# Side-chain replacements in a minibinder against a bacterial S23 ribosomal protein

The site on this bacterial S23 ribosomal protein poses a mixed chemical problem. Its largely helical surface places aliphatic and aromatic side chains beside arginines and a lysine, so a binder must cover nonpolar patches while accommodating positive charge. The starting design is an 84-residue helical minibinder. All structures here are computed, and every effect on binding is a prediction drawn from them, not a measurement.

Target sequence: MAFDAAMRIFEMSKAFPPEERYSLTDQIRRSSRSVAANVAEAWRKRRYDAAFVQRLSHSEAEAAETQVWLEFAVKCGYLDRDQARELYTTYDHILGKLVHMINNPEPWLLLGPNSTNKSS

Starting binder sequence: MPRRLSKEELEREIRVVLRMFEAWEAFDDEEFSEEEELIFAAVFAALRDYARERGWTDEELREVFNEVFGPHEEELRRILEALQ

The two are predicted to dock like this:
Amino acid sequence: MAFDAAMRIFEMSKAFPPEERYSLTDQIRRSSRSVAANVAEAWRKRRYDAAFVQRLSHSEAEAAETQVWLEFAVKCGYLDRDQARELYTTYDHILGKLVHMINNPEPWLLLGPNSTNKSS
Amino acid sequence: MPRRLSKEELEREIRVVLRMFEAWEAFDDEEFSEEEELIFAAVFAALRDYARERGWTDEELREVFNEVFGPHEEELRRILEALQ
Repeated sequence: MAFDAAMRIFEMSKAFPPEERYSLTDQIRRSSRSVAANVAEAWRKRRYDAAFVQRLSHSEAEAAETQVWLEFAVKCGYLDRDQARELYTTYDHILGKLVHMINNPEPWLLLGPNSTNKSS
Repeated sequence: MPRRLSKEELEREIRVVLRMFEAWEAFDDEEFSEEEELIFAAVFAALRDYARERGWTDEELREVFNEVFGPHEEELRRILEALQ
């Protein structure tokens, strides 16, 4: 089942040293999972453009953080450079899609009556 | 105090998810990665929970989903199975 399919990061991080269990391994698993959670939360907030964009921006930050942890994993020798490049590229594509939605949010919003005027 | 959604209101909610999915598919020529499938599984689960809160059973939601999402077979099939 795709929903139960392990993310490549989860499977790959099983090979990280046990001493990283509560540091690098925990961080990369958390950040990669947060990307999905924040996109789902953005949809939940689709009636409010600022909230929608804010949740997508959090997802963007988590995707970028995942790329940072991939770089650390390579530099520490825990991860093969070719696997890391593939995953880095995957998150690069995700980042591009998130930025596109952040810059042009209107197609994905369902504004209710009188839901505007969220200014200062 | 949420009221029961009309079918038209539910269809609008579903179309937002479809537009998000279509925009991600169209962004590049690549098939969805496992990571992207997981992202949309999370989005569809959020829609399912929202529909439950607003008076729709999972079976009713699946029927409306199929009316809206029928043209999107391959990646959507895996995600739709999660909604059962």

Each round modifies the incumbent, the best design so far, and is compared with it. Replacements always refer to the binder.

## Round 1: valine 43 to glutamate

The valine 43 to glutamate variant shows much poorer predicted binding. In the incumbent, this helix 2 valine rests against target Val39 and Trp43, whereas the variant yields no reliable model of the complex. Burying a carboxylate against these nonpolar groups probably costs too much in lost hydration. Valine stays.

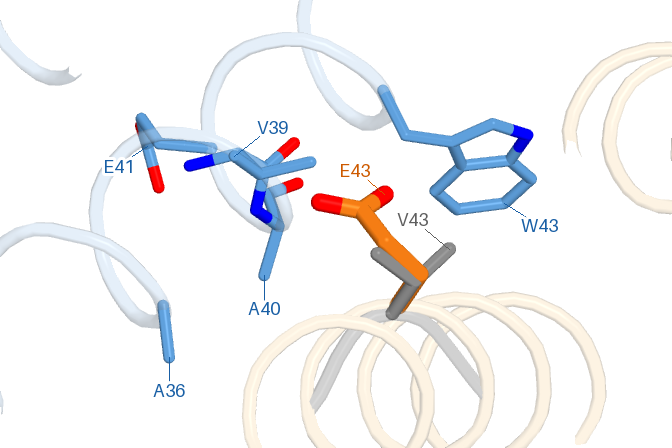
Valine 43 to glutamate, overlaid on the earlier pose near target Val39 and Trp43, with the old side chain gray, the new one orange and target residues blue. Dashes in these pictures mark polar contacts in a single prediction; the text goes by what most predictions agree on, which may be fewer bonds.

## Round 2: leucine 38 to phenylalanine

What leucine 38 to phenylalanine does to predicted binding is strengthen it. The helix 2 leucine touches target Met7, and the phenylalanine keeps that contact while reaching Phe3 and Ala36. The broader ring appears to cover this hydrophobic patch more fully. The variant becomes the incumbent.

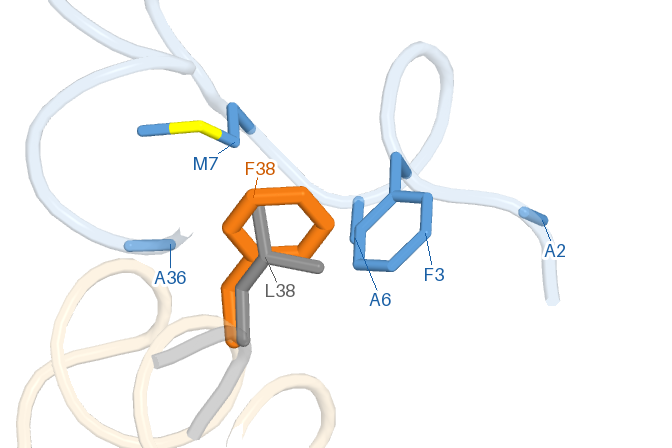
Leucine 38 to phenylalanine beside target Phe3, Met7 and Ala36.

## Round 3: phenylalanine 32 to leucine

Phenylalanine 32 to leucine gives approximate parity in predicted affinity. Either side chain at this loop position only grazes target Lys97, suggesting that the aromatic ring is dispensable. Binder Met20 loses contact with target Trp43 without evident cost. The incumbent is retained.

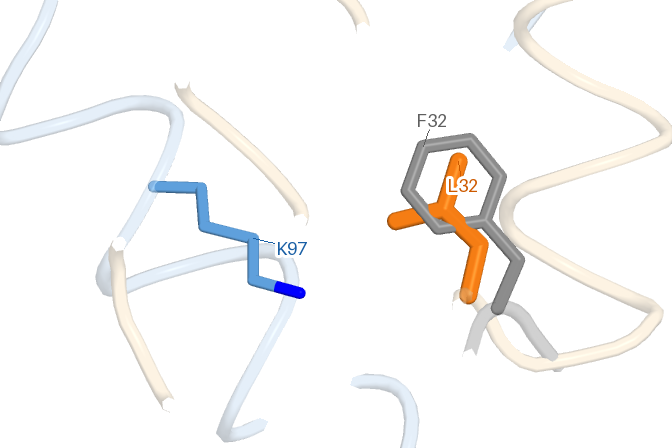
Phenylalanine 32 to leucine near target Lys97.

## Round 4: valine 16 to isoleucine, glutamate 36 to tryptophan, isoleucine 39 to threonine, alanine 45 to arginine

This variant shows far poorer predicted binding and cannot be placed on the target with confidence. In the incumbent, Val16 on helix 1 meets target Trp43 and Trp108. On helix 2, Glu36 pairs with target Lys97, Ile39 lies against target Val35, Ala36, Val39 and Ile94, and Ala45 has no lasting contact. Removing a salt bridge and adding a hydroxyl to a nonpolar cluster are both plausible liabilities, but their effects cannot be separated. None of the replacements is kept.

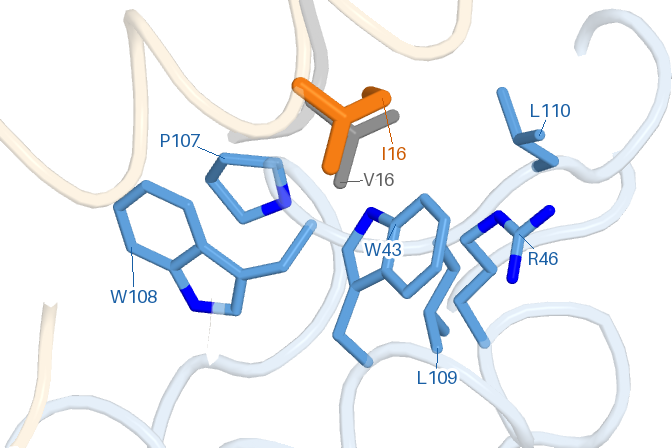
Valine 16 to isoleucine, overlaid on the earlier pose near target Trp43, Trp108 and Leu110.

## Round 5: alanine 23 to glutamate

The predicted effect of alanine 23 to glutamate is to weaken binding. Both residues at this helix 1 position contact target Trp108, and binder Arg19 gains a contact with target Pro107. No contact disappears, so the cost may lie in holding a charge against the indole ring, where a methyl group sits easily. Alanine stays.

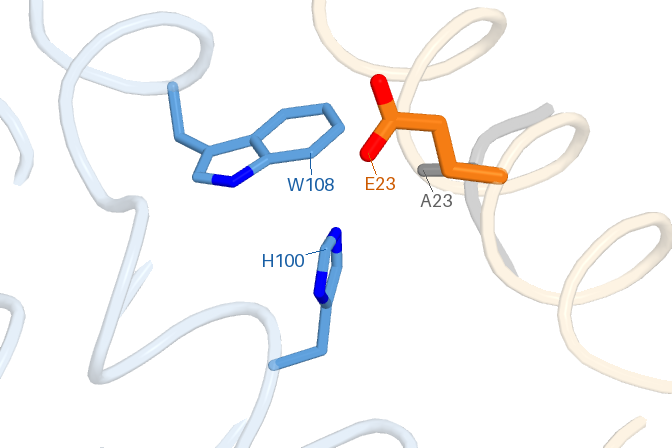
Alanine 23 to glutamate beside target His100 and Trp108.

## Round 6: glutamate 36 to aspartate, phenylalanine 38 to methionine, isoleucine 39 to leucine, valine 43 to phenylalanine

These helix 2 replacements bring a large loss of predicted affinity, with no dependable bound arrangement. They shorten the acid facing target Lys97, remove the ring beside target Phe3, shift the branching next to target Val35 and enlarge the group against target Val39, Ala40 and Trp43. Charge and nonpolar character are preserved, which points to shape or reach without identifying the position responsible. The incumbent stands.

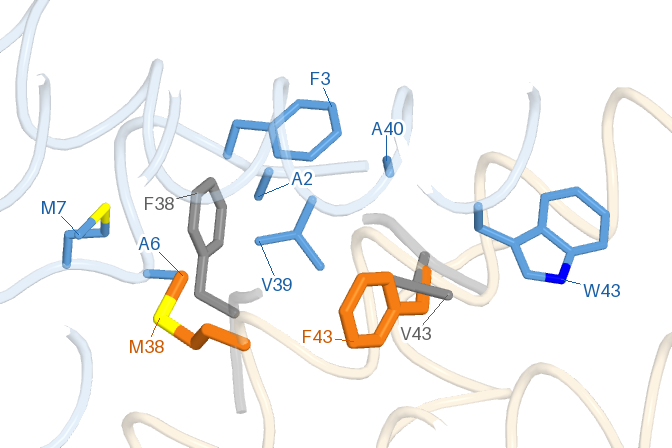
Phenylalanine 38 to methionine and valine 43 to phenylalanine, overlaid on the earlier pose near target Phe3, Met7, Val39 and Trp43.

## Round 7: glutamate 36 to glutamine

The glutamate 36 to glutamine variant shows much poorer predicted binding. The glutamate lies along target Ile94 and forms a salt bridge with Lys97, while the glutamine variant has no trustworthy pose. Because the amide is similar in size but neutral, the negative charge probably matters. Glutamate is kept.

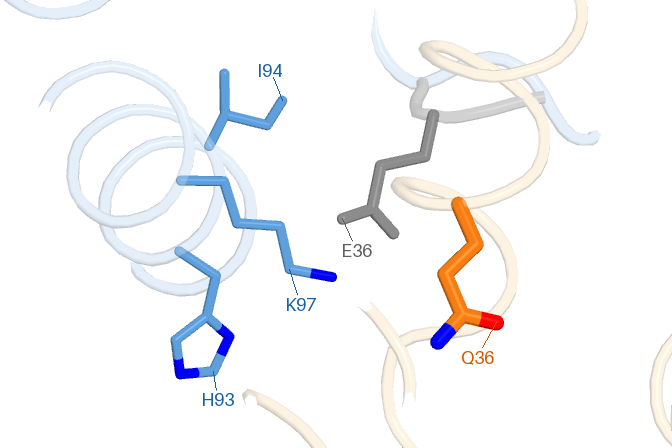
Glutamate 36 to glutamine near target His93, Ile94 and Lys97.

## Round 8: arginine 12 to valine, arginine 19 to glutamine, valine 43 to isoleucine, leucine 83 to valine

What this combination does to predicted binding is leave it about as it is. On helix 1, Val12 only brushes target Leu110, which the arginine contacted, and Gln19 stays against target Trp108 but lacks the hydrogen bond to the Pro107 backbone. Ile43 retains target Val39 and Trp43 but not Ala40, and Val83 on helix 4 loses a faint contact with target Met1. Binder Val16 gains target Arg46. The replacements seem tolerated together, although their effects could offset one another. The incumbent remains.

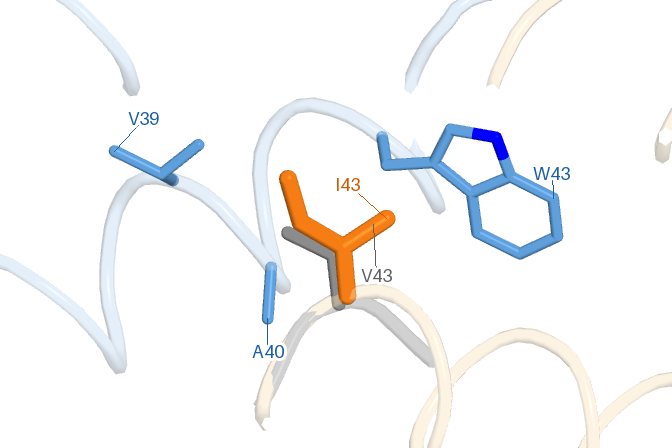
Valine 43 to isoleucine beside target Val39, Ala40 and Trp43.

## Round 9: glutamate 25 to isoleucine

Glutamate 25 to isoleucine causes a large loss of predicted affinity. Neither side chain at this helix 1 position holds a contact with the target. Elsewhere, binder Asp28 loses its salt bridge to target Lys97, and binder Phe38 loses target Met7. The effect appears indirect, perhaps through a shift in the binder's own structure. Glutamate stays.

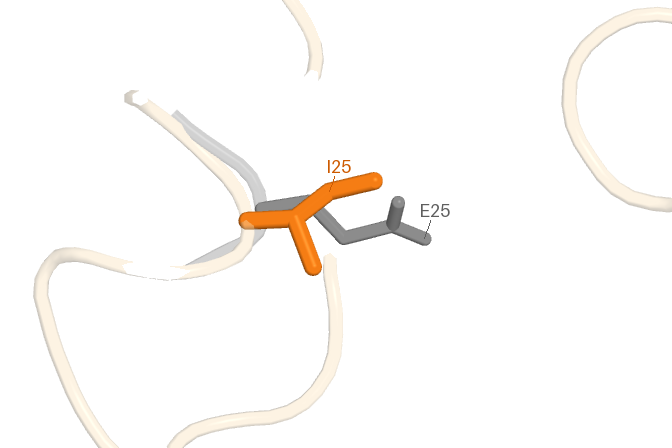
Glutamate 25 to isoleucine, with no target residue close enough to be drawn.

## Round 10: phenylalanine 32 to aspartate

The phenylalanine 32 to aspartate variant shows far poorer predicted binding. The aspartate turns a marginal contact with target Lys97 into a salt bridge, and new contacts appear with target Phe52 and His93. However, binder Asp28 loses its own bridge to Lys97, binder Trp24 leaves target Ile94, and binder Arg19 loses its hydrogen bond to target Pro107. Since leucine is tolerated here, the added acid may compete for the lysine and displace its neighbors. It is not adopted.

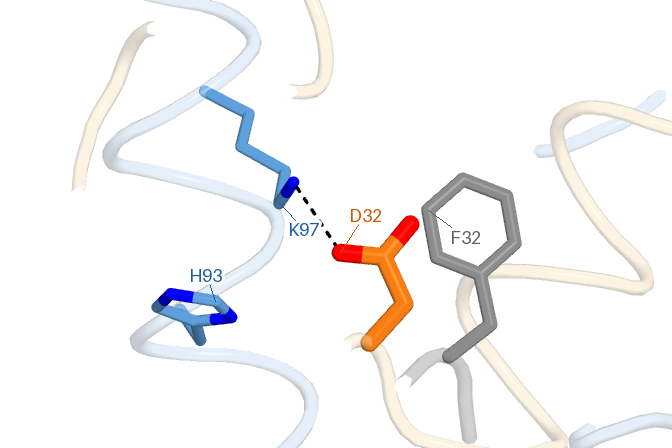
Phenylalanine 32 to aspartate near target His93 and Lys97.

## Round 11: valine 16 to alanine, arginine 19 to threonine, leucine 47 to tryptophan, glutamate 53 to proline

Together, these replacements are predicted to weaken binding greatly, and no credible complex emerges. They shrink the helix 1 side chains that meet target Trp108, enlarge a helix 2 contact with target Trp43, and remove the salt bridge from binder Glu53 to target Arg44. Proline may also distort helix 2. No single cause can be assigned, and the incumbent is unchanged.

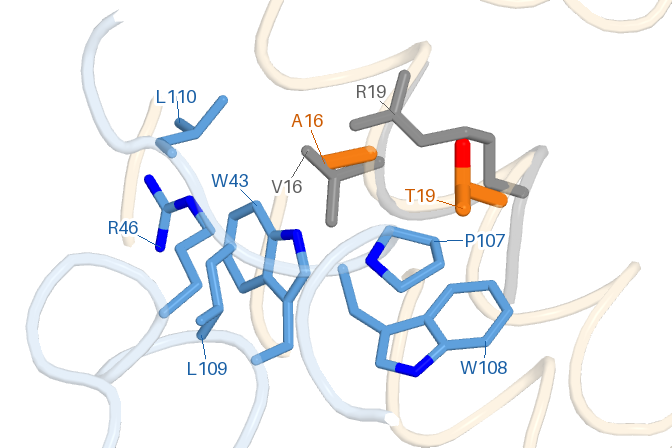
Valine 16 to alanine and arginine 19 to threonine, overlaid on the earlier pose near target Trp43, Pro107 and Trp108.

## Round 12: arginine 19 to tyrosine, phenylalanine 27 to leucine, glutamate 36 to aspartate, phenylalanine 38 to leucine

This set produces a large drop in predicted affinity and leaves the binder's placement uncertain. It removes the arginine that bonds to target Pro107 and the helix 1 ring that covers target Gly96, Lys97 and His100. It also reverses round 2 and again shortens the acid facing target Lys97. Any of these could contribute, and none is carried forward.

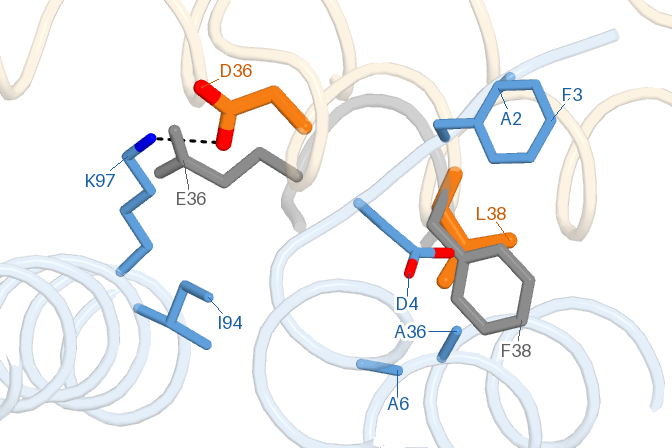
Phenylalanine 38 to leucine and glutamate 36 to aspartate near target Phe3, Ala36, Ile94 and Lys97.

## Round 13: valine 17 to isoleucine, aspartate 29 to glycine, proline 71 to aspartate, alanine 82 to leucine

This variant shows better predicted binding. Ile17 on helix 1 contacts target Trp43, as the valine did, and loop positions 29 and 71 have no persistent target contact before or after. On helix 4, Leu82 lightly reaches target Ala2, Phe3 and Ala6, which the alanine did not. Binder Glu34 gains target Arg8, while binder Met20 loses target Trp43. Wider nonpolar coverage or altered loop geometry may help, but the credit belongs to the set, which passes whole into the new incumbent.

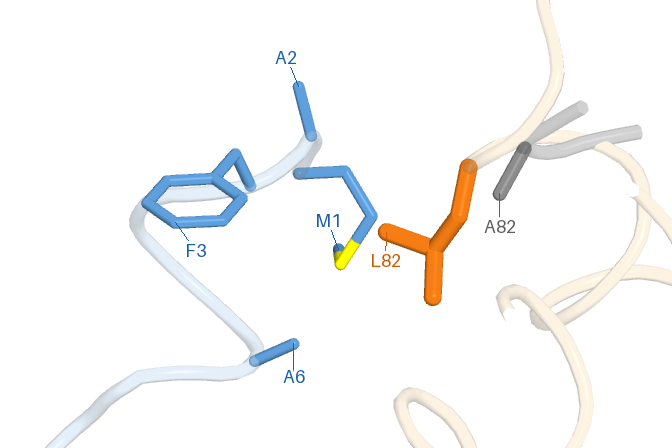
Alanine 82 to leucine near target Ala2, Phe3 and Ala6.

## Round 14: phenylalanine 21 to leucine

What phenylalanine 21 to leucine does to predicted binding is weaken it sharply. Neither residue at this helix 1 position engages the target steadily. Binder Glu13 gains target Trp43, but binder Arg12, Glu34 and Phe38 lose contact with target Leu110, Arg8 and Phe3, respectively. Such dispersed changes suggest that the ring supports the binder's fold. Phenylalanine stays.

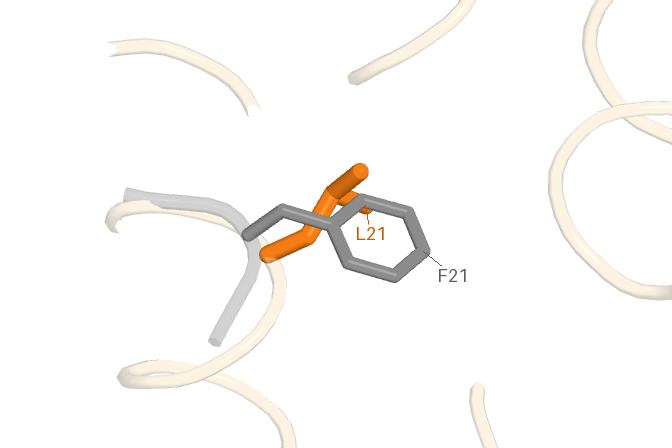
Phenylalanine 21 to leucine, with no target residue near enough to be shown.

## Round 15: glutamate 13 to aspartate

Glutamate 13 to aspartate gives a gain in predicted affinity. Both acids at this helix 1 position form salt bridges with target Arg46 and Arg47. The aspartate gives up target Leu110 but nestles against Arg46 and adds a backbone hydrogen bond with target Trp43, while binder Tyr50 loses a hydrogen bond to target Arg47. The shorter side chain may allow a closer fit without sacrificing charge pairing. This variant becomes the incumbent.

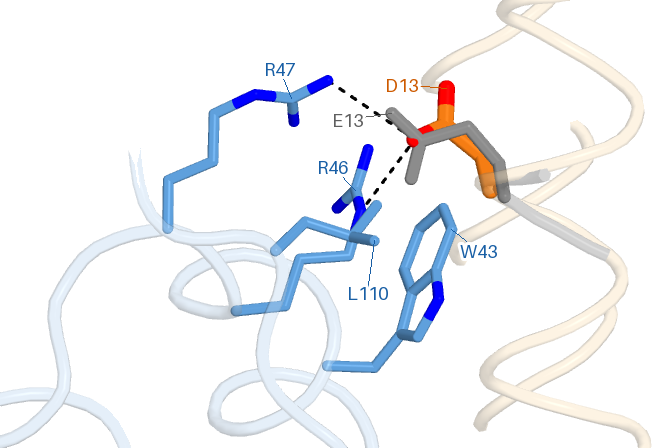
Glutamate 13 to aspartate among target Trp43, Arg46, Arg47 and Leu110.

## Round 16: tryptophan 24 to asparagine

The tryptophan 24 to asparagine variant shows much poorer predicted binding. The helix 1 tryptophan spans target Ile94, Lys97, Leu98 and Met101 and makes a backbone hydrogen bond with Lys97. With asparagine, no convincing pose is found, probably because a small polar amide cannot fill that hydrophobic surface. Tryptophan is retained.

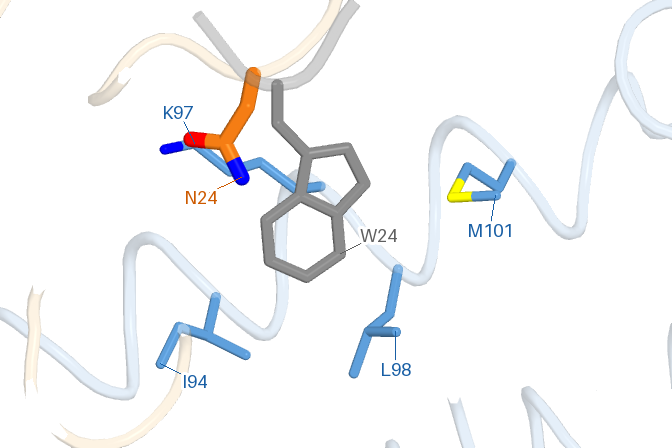
Tryptophan 24 to asparagine, overlaid on the earlier pose near target Ile94, Lys97, Leu98 and Met101.

## The final design and the preferences of the site

The best design is the round 15 variant, which carries Asp13, Ile17, Gly29, Phe38, Asp71 and Leu82. Its interface is modeled with confidence, and its predicted binding is far better than that of the starting design.

Final binder sequence: MPRRLSKEELERDIRVILRMFEAWEAFDGEEFSEEEEFIFAAVFAALRDYARERGWTDEELREVFNEVFGDHEEELRRILELLQ

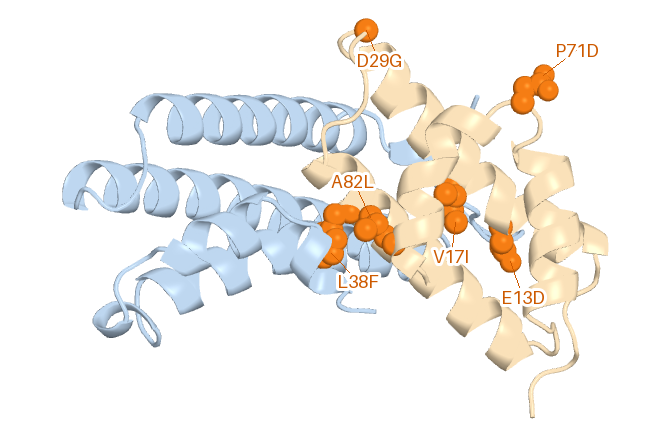
The final complex, with the target pale blue, the binder pale orange and side chains that differ from the start as orange spheres.

The predictions favor a nonpolar center built from binder helices 1 and 2. Large rings suit position 24, against the target's Ile94 to Met101 surface, and position 38, against target Phe3 and Met7. Compact nonpolar side chains suit position 23, beside target Trp108, and position 43, beside target Val39 and Trp43. Binder Val16, Phe27 and Ile39 extend this surface, although none is tested alone.

Around that center, the models favor acids matched to the target's basic residues: aspartate at binder position 13 for Arg46 and Arg47, and glutamate at position 36 for Lys97. Further salt bridges join binder Asp28 to target Lys97, binder Glu34 and Glu35 to target Arg8, and binder Glu53 to target Arg44. The predictions disfavor acids at binder positions 23 and 43, an extra acid at 32, and neutralizing Glu36. They also favor keeping binder Phe21 and Glu25, which appear to matter despite making no steady contact with the target.